# Shaping an antibody interface on the C-deglycosylation enzyme beta subunit

A site built mostly from loops presents a mixed chemical problem. Aromatic rings, charged side chains and backbone amides lie close together, and a binder must cover nonpolar surface while compensating any polar group that it separates from water. Such a site on the beta subunit of a C-deglycosylation enzyme from Bacillota was the target of an antibody Fv.

Target sequence: MNDKYIIVENSMENTIQEDGVQVFQFRIRIPYYEGVPFSQIDFIRAFVDGREIAPEDLRVVAKTGEVFRMEELSTCLNFFWEYGEGLQIRVMRGGLPRGKHRLDVEAAIRVIYAPKGFGTRAYREFEIV

Starting Fv: VH: QVQLQQSGPGLVKPSGTLSLTCAVSGASSKFFIIWSWVRQSPGRGLEWIGGIHNSGRIKYSPSLKSRVTMSVDQPKNQFSLHLTSVTAADTAVYYCARIEGFDAYWGQGTLVTVSS VL: DIQLTQSPSSLSVSVGDRVTITCRASQAIGKKLAWYQQKPGKAPKLLLYAADLLQSGVPSRFSGSGSGTDFTLTISSLQPEDFATYYCQHVGLRWFFGGGTKVEIK

Computed backbone of the complex, before any changes:
């Protein structure tokens, strides 16, 4: 199953953080009909070229600029993953080399009446230029 | 290719029950699915009747809630509408719709006339 | 409940014209708005979702903008096949539709 719409097209890119360190980032859309607070993110998993990025190397970046580690999300009641808007995910493993790559994502949320791990997966191939 | 085919009678007597079925073909397993019924009086706008999310959550339009029932038969991939105690005001074209993520699929429409 | 008010209710226009249709929500809805096109005797066809994202297969002359309460559908250069009625819709588990905008040949 590949729900491509949850990976924002053309969002996979290298960028430079304020500290001068290059990182890889991408954006994902919520797999639901409405937004949820960050505290209702069950998990986000990312795989680059078939290798899982360790959760400690992932960051969630709020629209207002706040950067959260995955373990910090459970207490984030005032930050929202909104419908139709891309949630910025940062991979703290340096930038990707130029060339073709593949991103796989699994994303799950906690909502009323849904079982644990209520979510889906997607992949996209892309190129770093 | 996802296709929605509607079936059901196009003529219903006043105080009777309007019953429609929407059969889905070509659908694959998807995480985000909403089923919906929408109606449109001739020459007028679109009116939402109700919907079912594949998590089992159901909502009906408040104005129709007392008279409407919807259900999904998952093995048959069928989505049904029942509207009781109909009057001439319920005469409309009825559409089923299926949302898969951000894709939308609609049935062909069924004109239902409430007349004696 | 959310009310969607479309303006204008109808337009009389010529091929090649720039067409602008607006939709105003009674409360902020973020980007939870879609645009549909409907021709006589046909089911509605999705044009745009999430306020400004173009559905696959829809010509690039269609565009959308807005967030919150005020939304716009634009047809940059109207084509003969674009004469139709256009609806805005608040998306979610509950659906709300605007009253429609009929785009007619002048």
């Amino acid at each position: 199953m590949n729900d491509k719409y949850i990976i924002v097209e053309n969002s996979m890119e290298n960028t430079i953080q304020e500290d001068g360190v290059q990182v890889f980032q991408f954006r994902i859309r919520i797999p639901y009909y409405e937004g949820v607070p960050f505290s209702q993110i069950d998990f986000i998993r990312a795989f680059v070229d078939g290798r899982e990025i360790a959760p400690e190397d992932l960051r969630v970046v709020a629209k207002t600029g706040e950067v959260f580690r995955m373990e910090e999300l459970s207490t984030c009641l005032n930050f929202f993953w909104e419908y139709g808007e891309g949630l910025q995910i940062r991979v703290m493993r340096g930038g990707l080399p130029r060339g073709k790559h593949r991103l796989d994502v699994e994303a799950a949320i906690r909502v009323i009446y849904a079982p644990k791990g209520f979510g889906t997966r997607a992949y996209r191939e892309f190129e770093i230029v | 290719q996802v296709q929605l085919q509607q079936s059901g009678p196009g003529l219903v007597k006043p105080s009777g029950t309007l019953s429609l079925t929407c059969a889905v073909s070509g659908a694959s397993s998807k995480f985000f699915i909403i089923w919906s019924w929408v109606r449109q009086s001739p020459g007028r706008g679109l009116e939402w009747i109700g919907g079912i999310h594949n998590s089992g959550r159901i909502k009906y339009s408040p104005s129709l809630k007392s008279r409407v029932t919807m259900s999904v038969d998952q093995p048959k991939n069928q989505f049904s509408l029942h509207l009781t105690s109909v009057t001439a005001a319920d005469t409309a074209v009825y559409y089923c719709a299926r949302i898969e993520g951000f894709d939308a699929y609609w049935g062909q429409g069924t004109l239902v006339t409430v007349s004696s | 409940d959310i009310q969607l008010t479309q303006s204008p209710s109808s337009l009389s226009v010529s091929v090649g014209d720039r067409v602008t249709i607006t939709c105003r929500a009674s409360q902020a809805i973020g980007k939870k708005l879609a645009w549909y096109q409907q021709k006589p005797g046909k089911a509605p066809k999705l044009l745009l979702y999430a306020a400004d994202l173009l559905q696959s297969g829809v010509p690039s002359r269609f565009s959308g903008s807005g967030s919150g309460t005020d939304f716009t559908l634009t047809i940059s250069s109207l084509q003969p096949e674009d004469f139709a009625t256009y609806y805005c819709q608040h998306v979610g588990l509950r659906w709300f539709f605007g009253g429609g905008t009929k785009v007619e040949i002048k």

Every gain, loss and lack of change described here, like every structure, was computed rather than measured. Each mutant was made from and compared with the incumbent, the best design up to that point. The prefixes H: and L: mark the binder's heavy and light chains, target residues have no prefix, and numbering is sequential along each chain.

## The CDR-H1 region and the light-chain rim

The mutant H:I34->L/L:K31->G was expected to be a weaker binder than the starting design. H:I34 had rested against Y33, while L:K31 only grazed Y83 and E85. Altered branching or a more flexible CDR-L1 may have been responsible, but the mutant could not be placed reliably enough to tell.

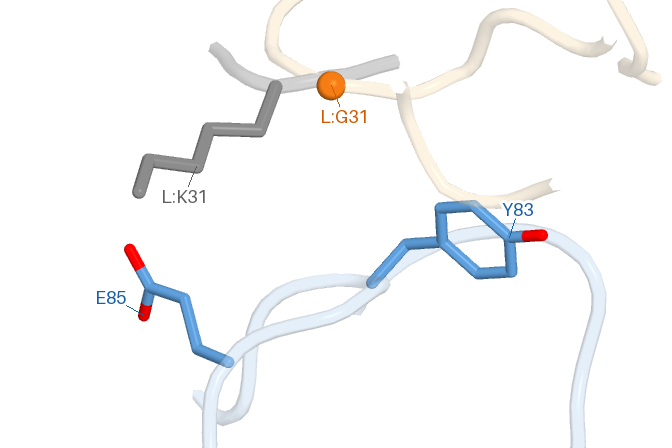
L:K31->G is shown near Y83 and E85, with the old side chain gray, the new residue orange and target residues blue. Dashes in these pictures mark polar contacts in a single prediction; the discussion ignores those that don't recur across predictions.

Predicted affinity decreased with H:K30->F/H:F31->D/L:W95->R. The ring of H:F31 had covered P31, F118, G119 and T120, whereas H:K30 scarcely reached D3 and L:W95 had no consistent partner. No dependable pose emerged. Putting a carboxylate on a largely nonpolar patch was one plausible cost.

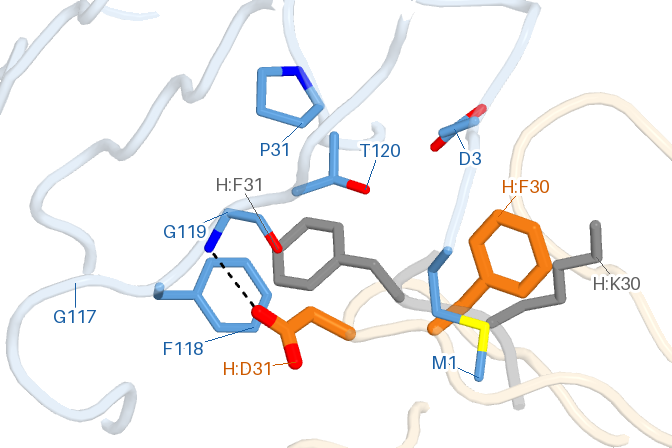
H:F31->D and H:K30->F are shown with target residues including D3, P31, F118 and T120.

H:S29->M/H:G101->N was predicted to diminish binding. The original residues had made glancing contact with M1 and Y5, respectively. Larger side chains might have crowded these loops, although the modelled complex was too uncertain to show this.

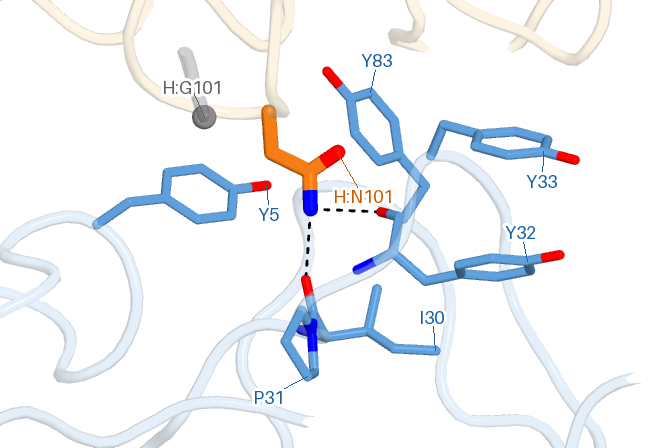
H:G101->N appears with Y5, I30, P31, Y32, Y33 and Y83.

With L:K31->L, the modelled interaction got stronger, and this mutant became the incumbent. Where lysine had brushed Y83 and E85, leucine settled against G84. Elsewhere, H:S55 gained contact with Y113, L:K32 with E34, and L:Y49 with Y5. A target glycine leaves its backbone accessible, and leucine probably covered that surface better than a mobile, charged lysine did.

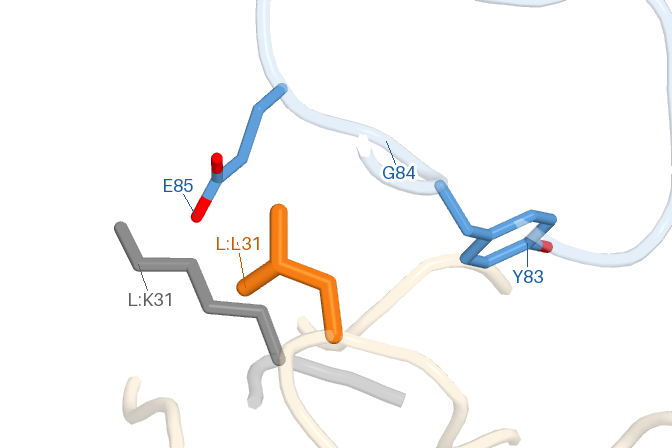
L:K31->L is shown beside Y83, G84 and E85.

## CDR-H2 and the surface around Y113

H:F31->D/H:S55->N/H:R57->N decreased predicted affinity. In the incumbent, H:R57 had hydrogen-bonded to Y33, formed a salt bridge with E34 and lain along I112 and Y113. H:S55 had also met Y113, and H:F31 had covered P31, G119 and T120. Asparagine lacks arginine's reach and charge, but with several changes and no reliable pose, the loss could not be assigned.

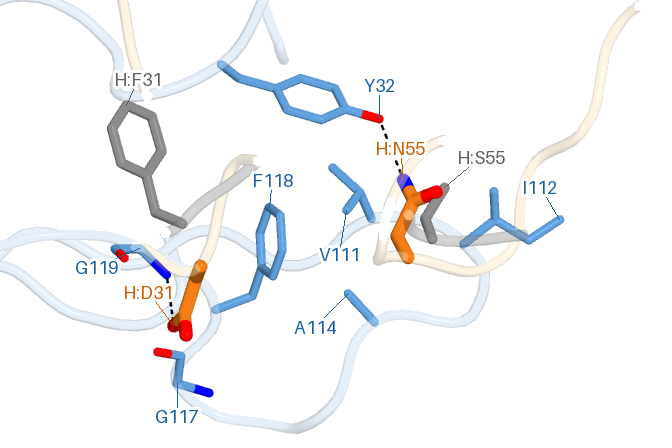
H:F31->D and H:S55->N appear with target residues including Y32, I112 and F118.

The modelled interaction became far weaker with H:S55->R/L:A50->P. Both original residues were small, with H:S55 against Y113 and L:A50 against Y83. The mutant's placement was unresolved, so crowding by arginine and distortion of CDR-L2 by proline remained conjectures.

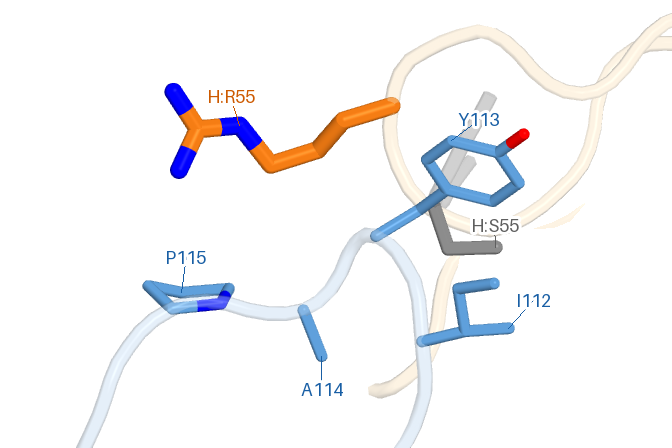
H:S55->R is shown near I112, Y113, A114 and P115.

## CDR-H3 between Y5 and Y83

The single replacement H:F102->K was predicted to diminish binding greatly. Phenylalanine had contacted both Y5 and Y83, and the lysine mutant gave no trustworthy complex. The likely explanation was that this aromatic environment suited a flat ring and offered little compensation for burying a charge.

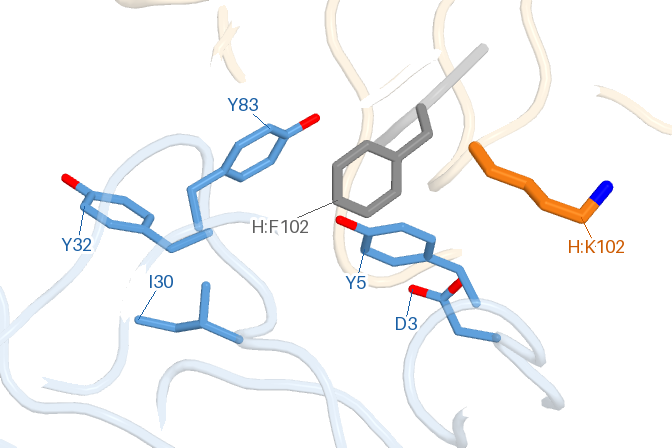
H:F102->K appears among D3, Y5, I30, Y32 and Y83.

H:F102->Y/L:Y49->L was predicted to boost binding, and both replacements were carried forward. H:Y102 kept the contacts with Y5 and Y83, reached I6, R29 and I30, and hydrogen-bonded to the I30 backbone. Framework residue L:49 gave up Y5 and only skimmed Y83, while Y5 acquired a contact with H:D103 and a hydrogen bond with the L:S56 backbone. H:F31 lost P31 and T120, and L:V91 lost Y83. The added hydroxyl plausibly anchored the ring, though rearrangement around Y5 may also have contributed.

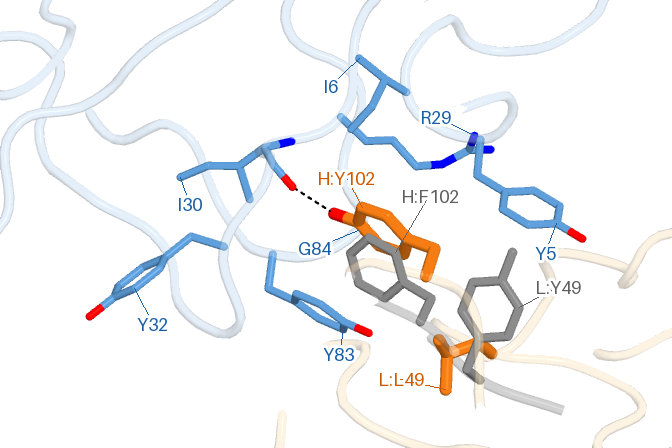
H:F102->Y and L:Y49->L are shown with target residues including Y5, R29, I30 and Y83.

## The aromatic contacts and their periphery

Predicted affinity increased with H:K30->Y/H:F32->W/L:V91->I, which became the incumbent. H:Y30 stayed against D3, exchanging the lysine's salt bridge for a hydrogen bond. H:W32 retained P31 and Y32 and extended to Y33 and F118, suggesting that the broader indole fitted this aromatic cluster. L:91 had no persistent target contact before or after, and H:R57 lost its hydrogen bond to Y33. No replacement's contribution was isolated.

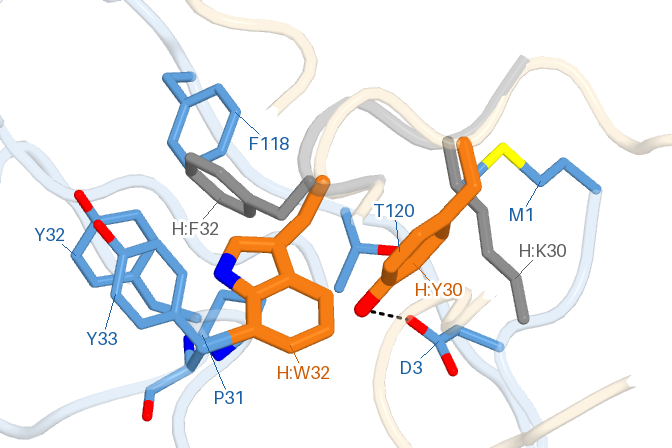
H:F32->W and H:K30->Y appear with target residues including D3, P31, Y32, Y33 and F118.

H:F31->S/H:Y102->V/L:L31->I was expected to be a much weaker binder. H:Y102 had contacted Y5, I6, R29, Y83 and G84 and hydrogen-bonded to the backbones of I30 and G84, a network that valine could hardly reproduce. However, the contacts of H:F31 with F118 and of L:L31 with G84 and E85 were also at stake, and no credible pose showed what survived.

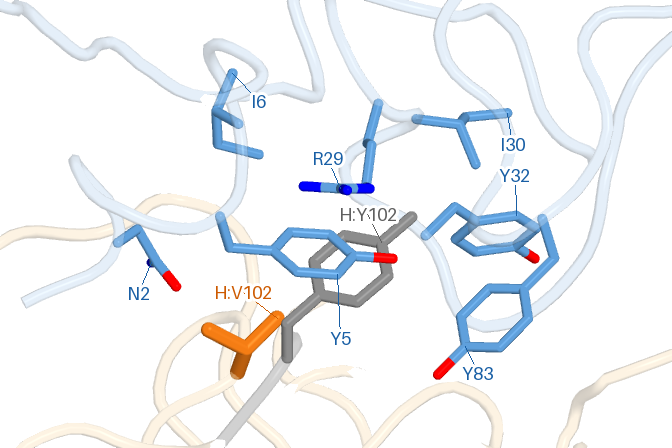
H:Y102->V is shown with target residues including Y5, I6, R29, I30 and Y83.

H:I58->T left predicted affinity about the same, and the incumbent was retained. Neither side chain engaged the target steadily, which probably explained why added polarity mattered little.

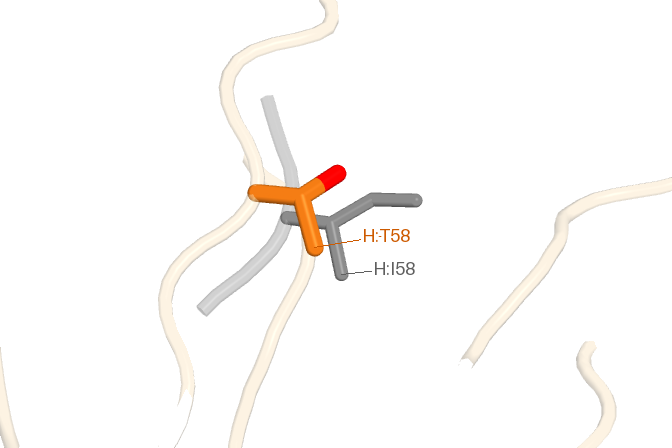
H:I58->T is shown with no target residue close enough to be drawn.

With H:W32->F/H:H53->P/H:Y102->F, predicted affinity decreased sharply. H:F102 held only Y5 and Y83, without the backbone hydrogen bonds, and H:P53 kept little of the histidine's contact with Y33. H:F32 traded F118 for V111 and A114. Y5 lost H:D103 but gained a hydrogen bond with the L:L54 backbone. The result was consistent with useful roles for the hydroxyl and indole, although proline could itself have disturbed CDR-H2.

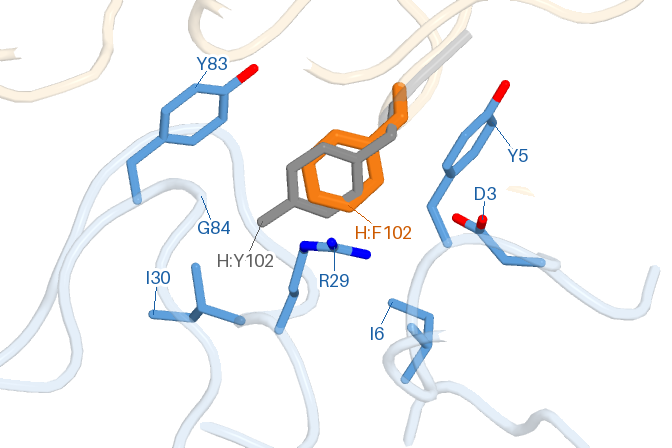
H:Y102->F appears with target residues including Y5, I30, Y83 and G84.

H:F31->Y/L:L31->Y/L:Q55->V made the modelled interaction far weaker. H:Y31 kept F118 and added G119 and T120, but L:Y31 retained E85 without G84, and L:V55 could not replace the glutamine's hydrogen bond to Y5. H:Y102 also lost both its contact and its hydrogen bond with G84. These losses may have outweighed the wider coverage by CDR-H1.

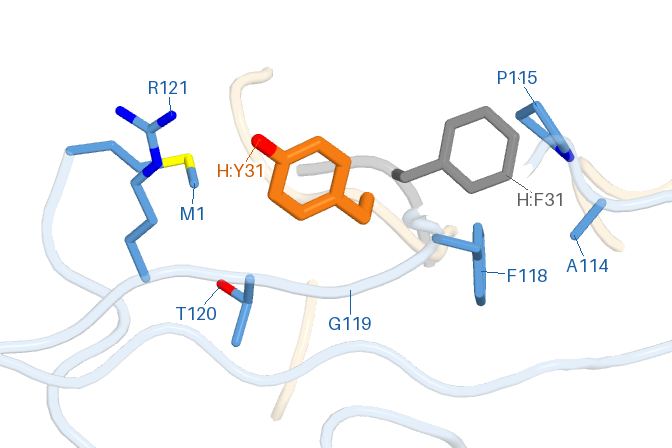
H:F31->Y is shown with target residues including F118, G119 and T120.

The combination H:F31->D/H:W32->T/L:S56->L was predicted to diminish binding. H:D31 still met F118 and formed a hydrogen bond to the G119 backbone. L:L56 preserved the backbone hydrogen bond to Y5 while leaning on K4 and Y5. H:T32, however, kept only Y32 and Y33, so the indole's coverage of P31 and F118 may have been worth more than these additions.

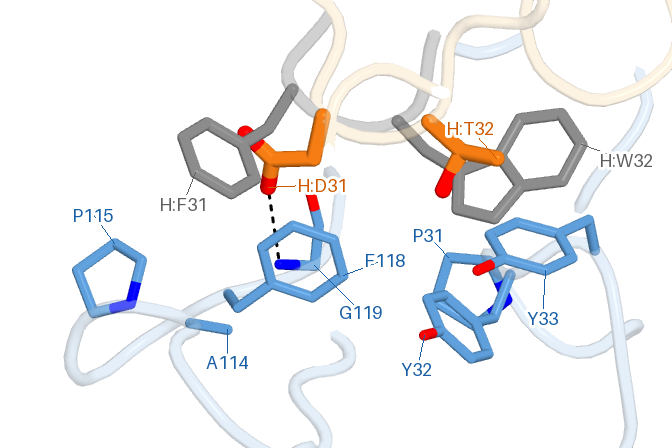
H:W32->T and H:F31->D appear with target residues including P31, Y32, Y33, F118 and G119.

After L:L93->I, the modelled interaction was essentially unchanged, and the replacement was not kept. Neither isomer made lasting contact with the target. H:W32 additionally reached V111 and A114, without evident benefit.

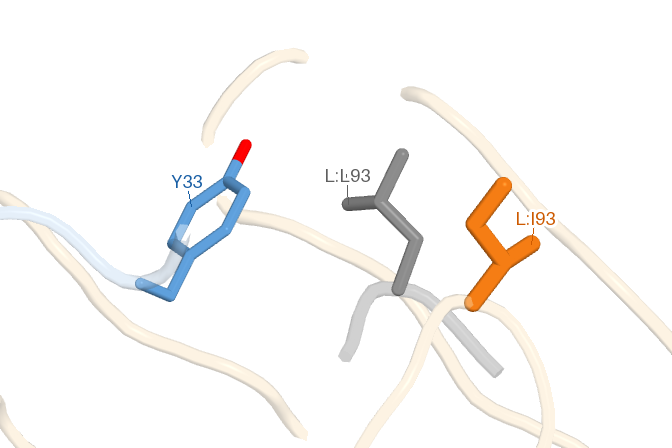
L:L93->I is shown with Y33.

## What the site favored

The best design overall combined H:K30->Y/H:F32->W/H:F102->Y with L:K31->L/L:Y49->L/L:V91->I. It was expected to be a far stronger binder than the starting Fv, although its interface was predicted with only moderate confidence.

Final Fv: VH: QVQLQQSGPGLVKPSGTLSLTCAVSGASSYFWIIWSWVRQSPGRGLEWIGGIHNSGRIKYSPSLKSRVTMSVDQPKNQFSLHLTSVTAADTAVYYCARIEGYDAYWGQGTLVTVSS VL: DIQLTQSPSSLSVSVGDRVTITCRASQAIGLKLAWYQQKPGKAPKLLLLAADLLQSGVPSRFSGSGSGTDFTLTISSLQPEDFATYYCQHIGLRWFFGGGTKVEIK

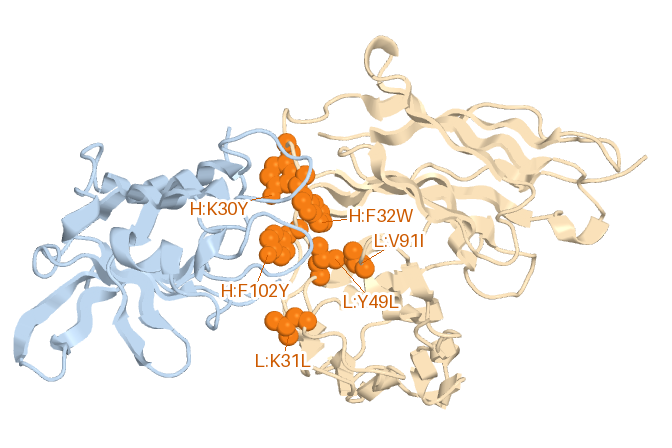
The final complex is shown with the target pale blue, the binder pale orange and side chains that differ from the start as orange spheres.

The predictions favored an aromatic core supported by hydrogen bonds. The clearest preference was for a ring at H:102, with tyrosine spanning Y5 and Y83 while bonding to the I30 and G84 backbones. In CDR-H1, the favored combination placed tryptophan at H:32 against P31, Y32, Y33 and F118, phenylalanine at H:31 on F118, and tyrosine at H:30 beside D3. Leucine at L:31, over G84, was the only predicted gain traced to a single replacement. Around this core, the best model kept H:I34 and H:H53 on Y33, H:S55 and H:R57 on Y113, and hydrogen bonds from L:Q55 and the L:S56 backbone to Y5.

The predictions argued most directly against lysine at H:102. Less certainly, because the replacements came in groups, they disfavored small or acidic residues in place of the interface rings, proline at H:53 or L:50, and changes that gave up the hydrogen bonds to G84 and Y5.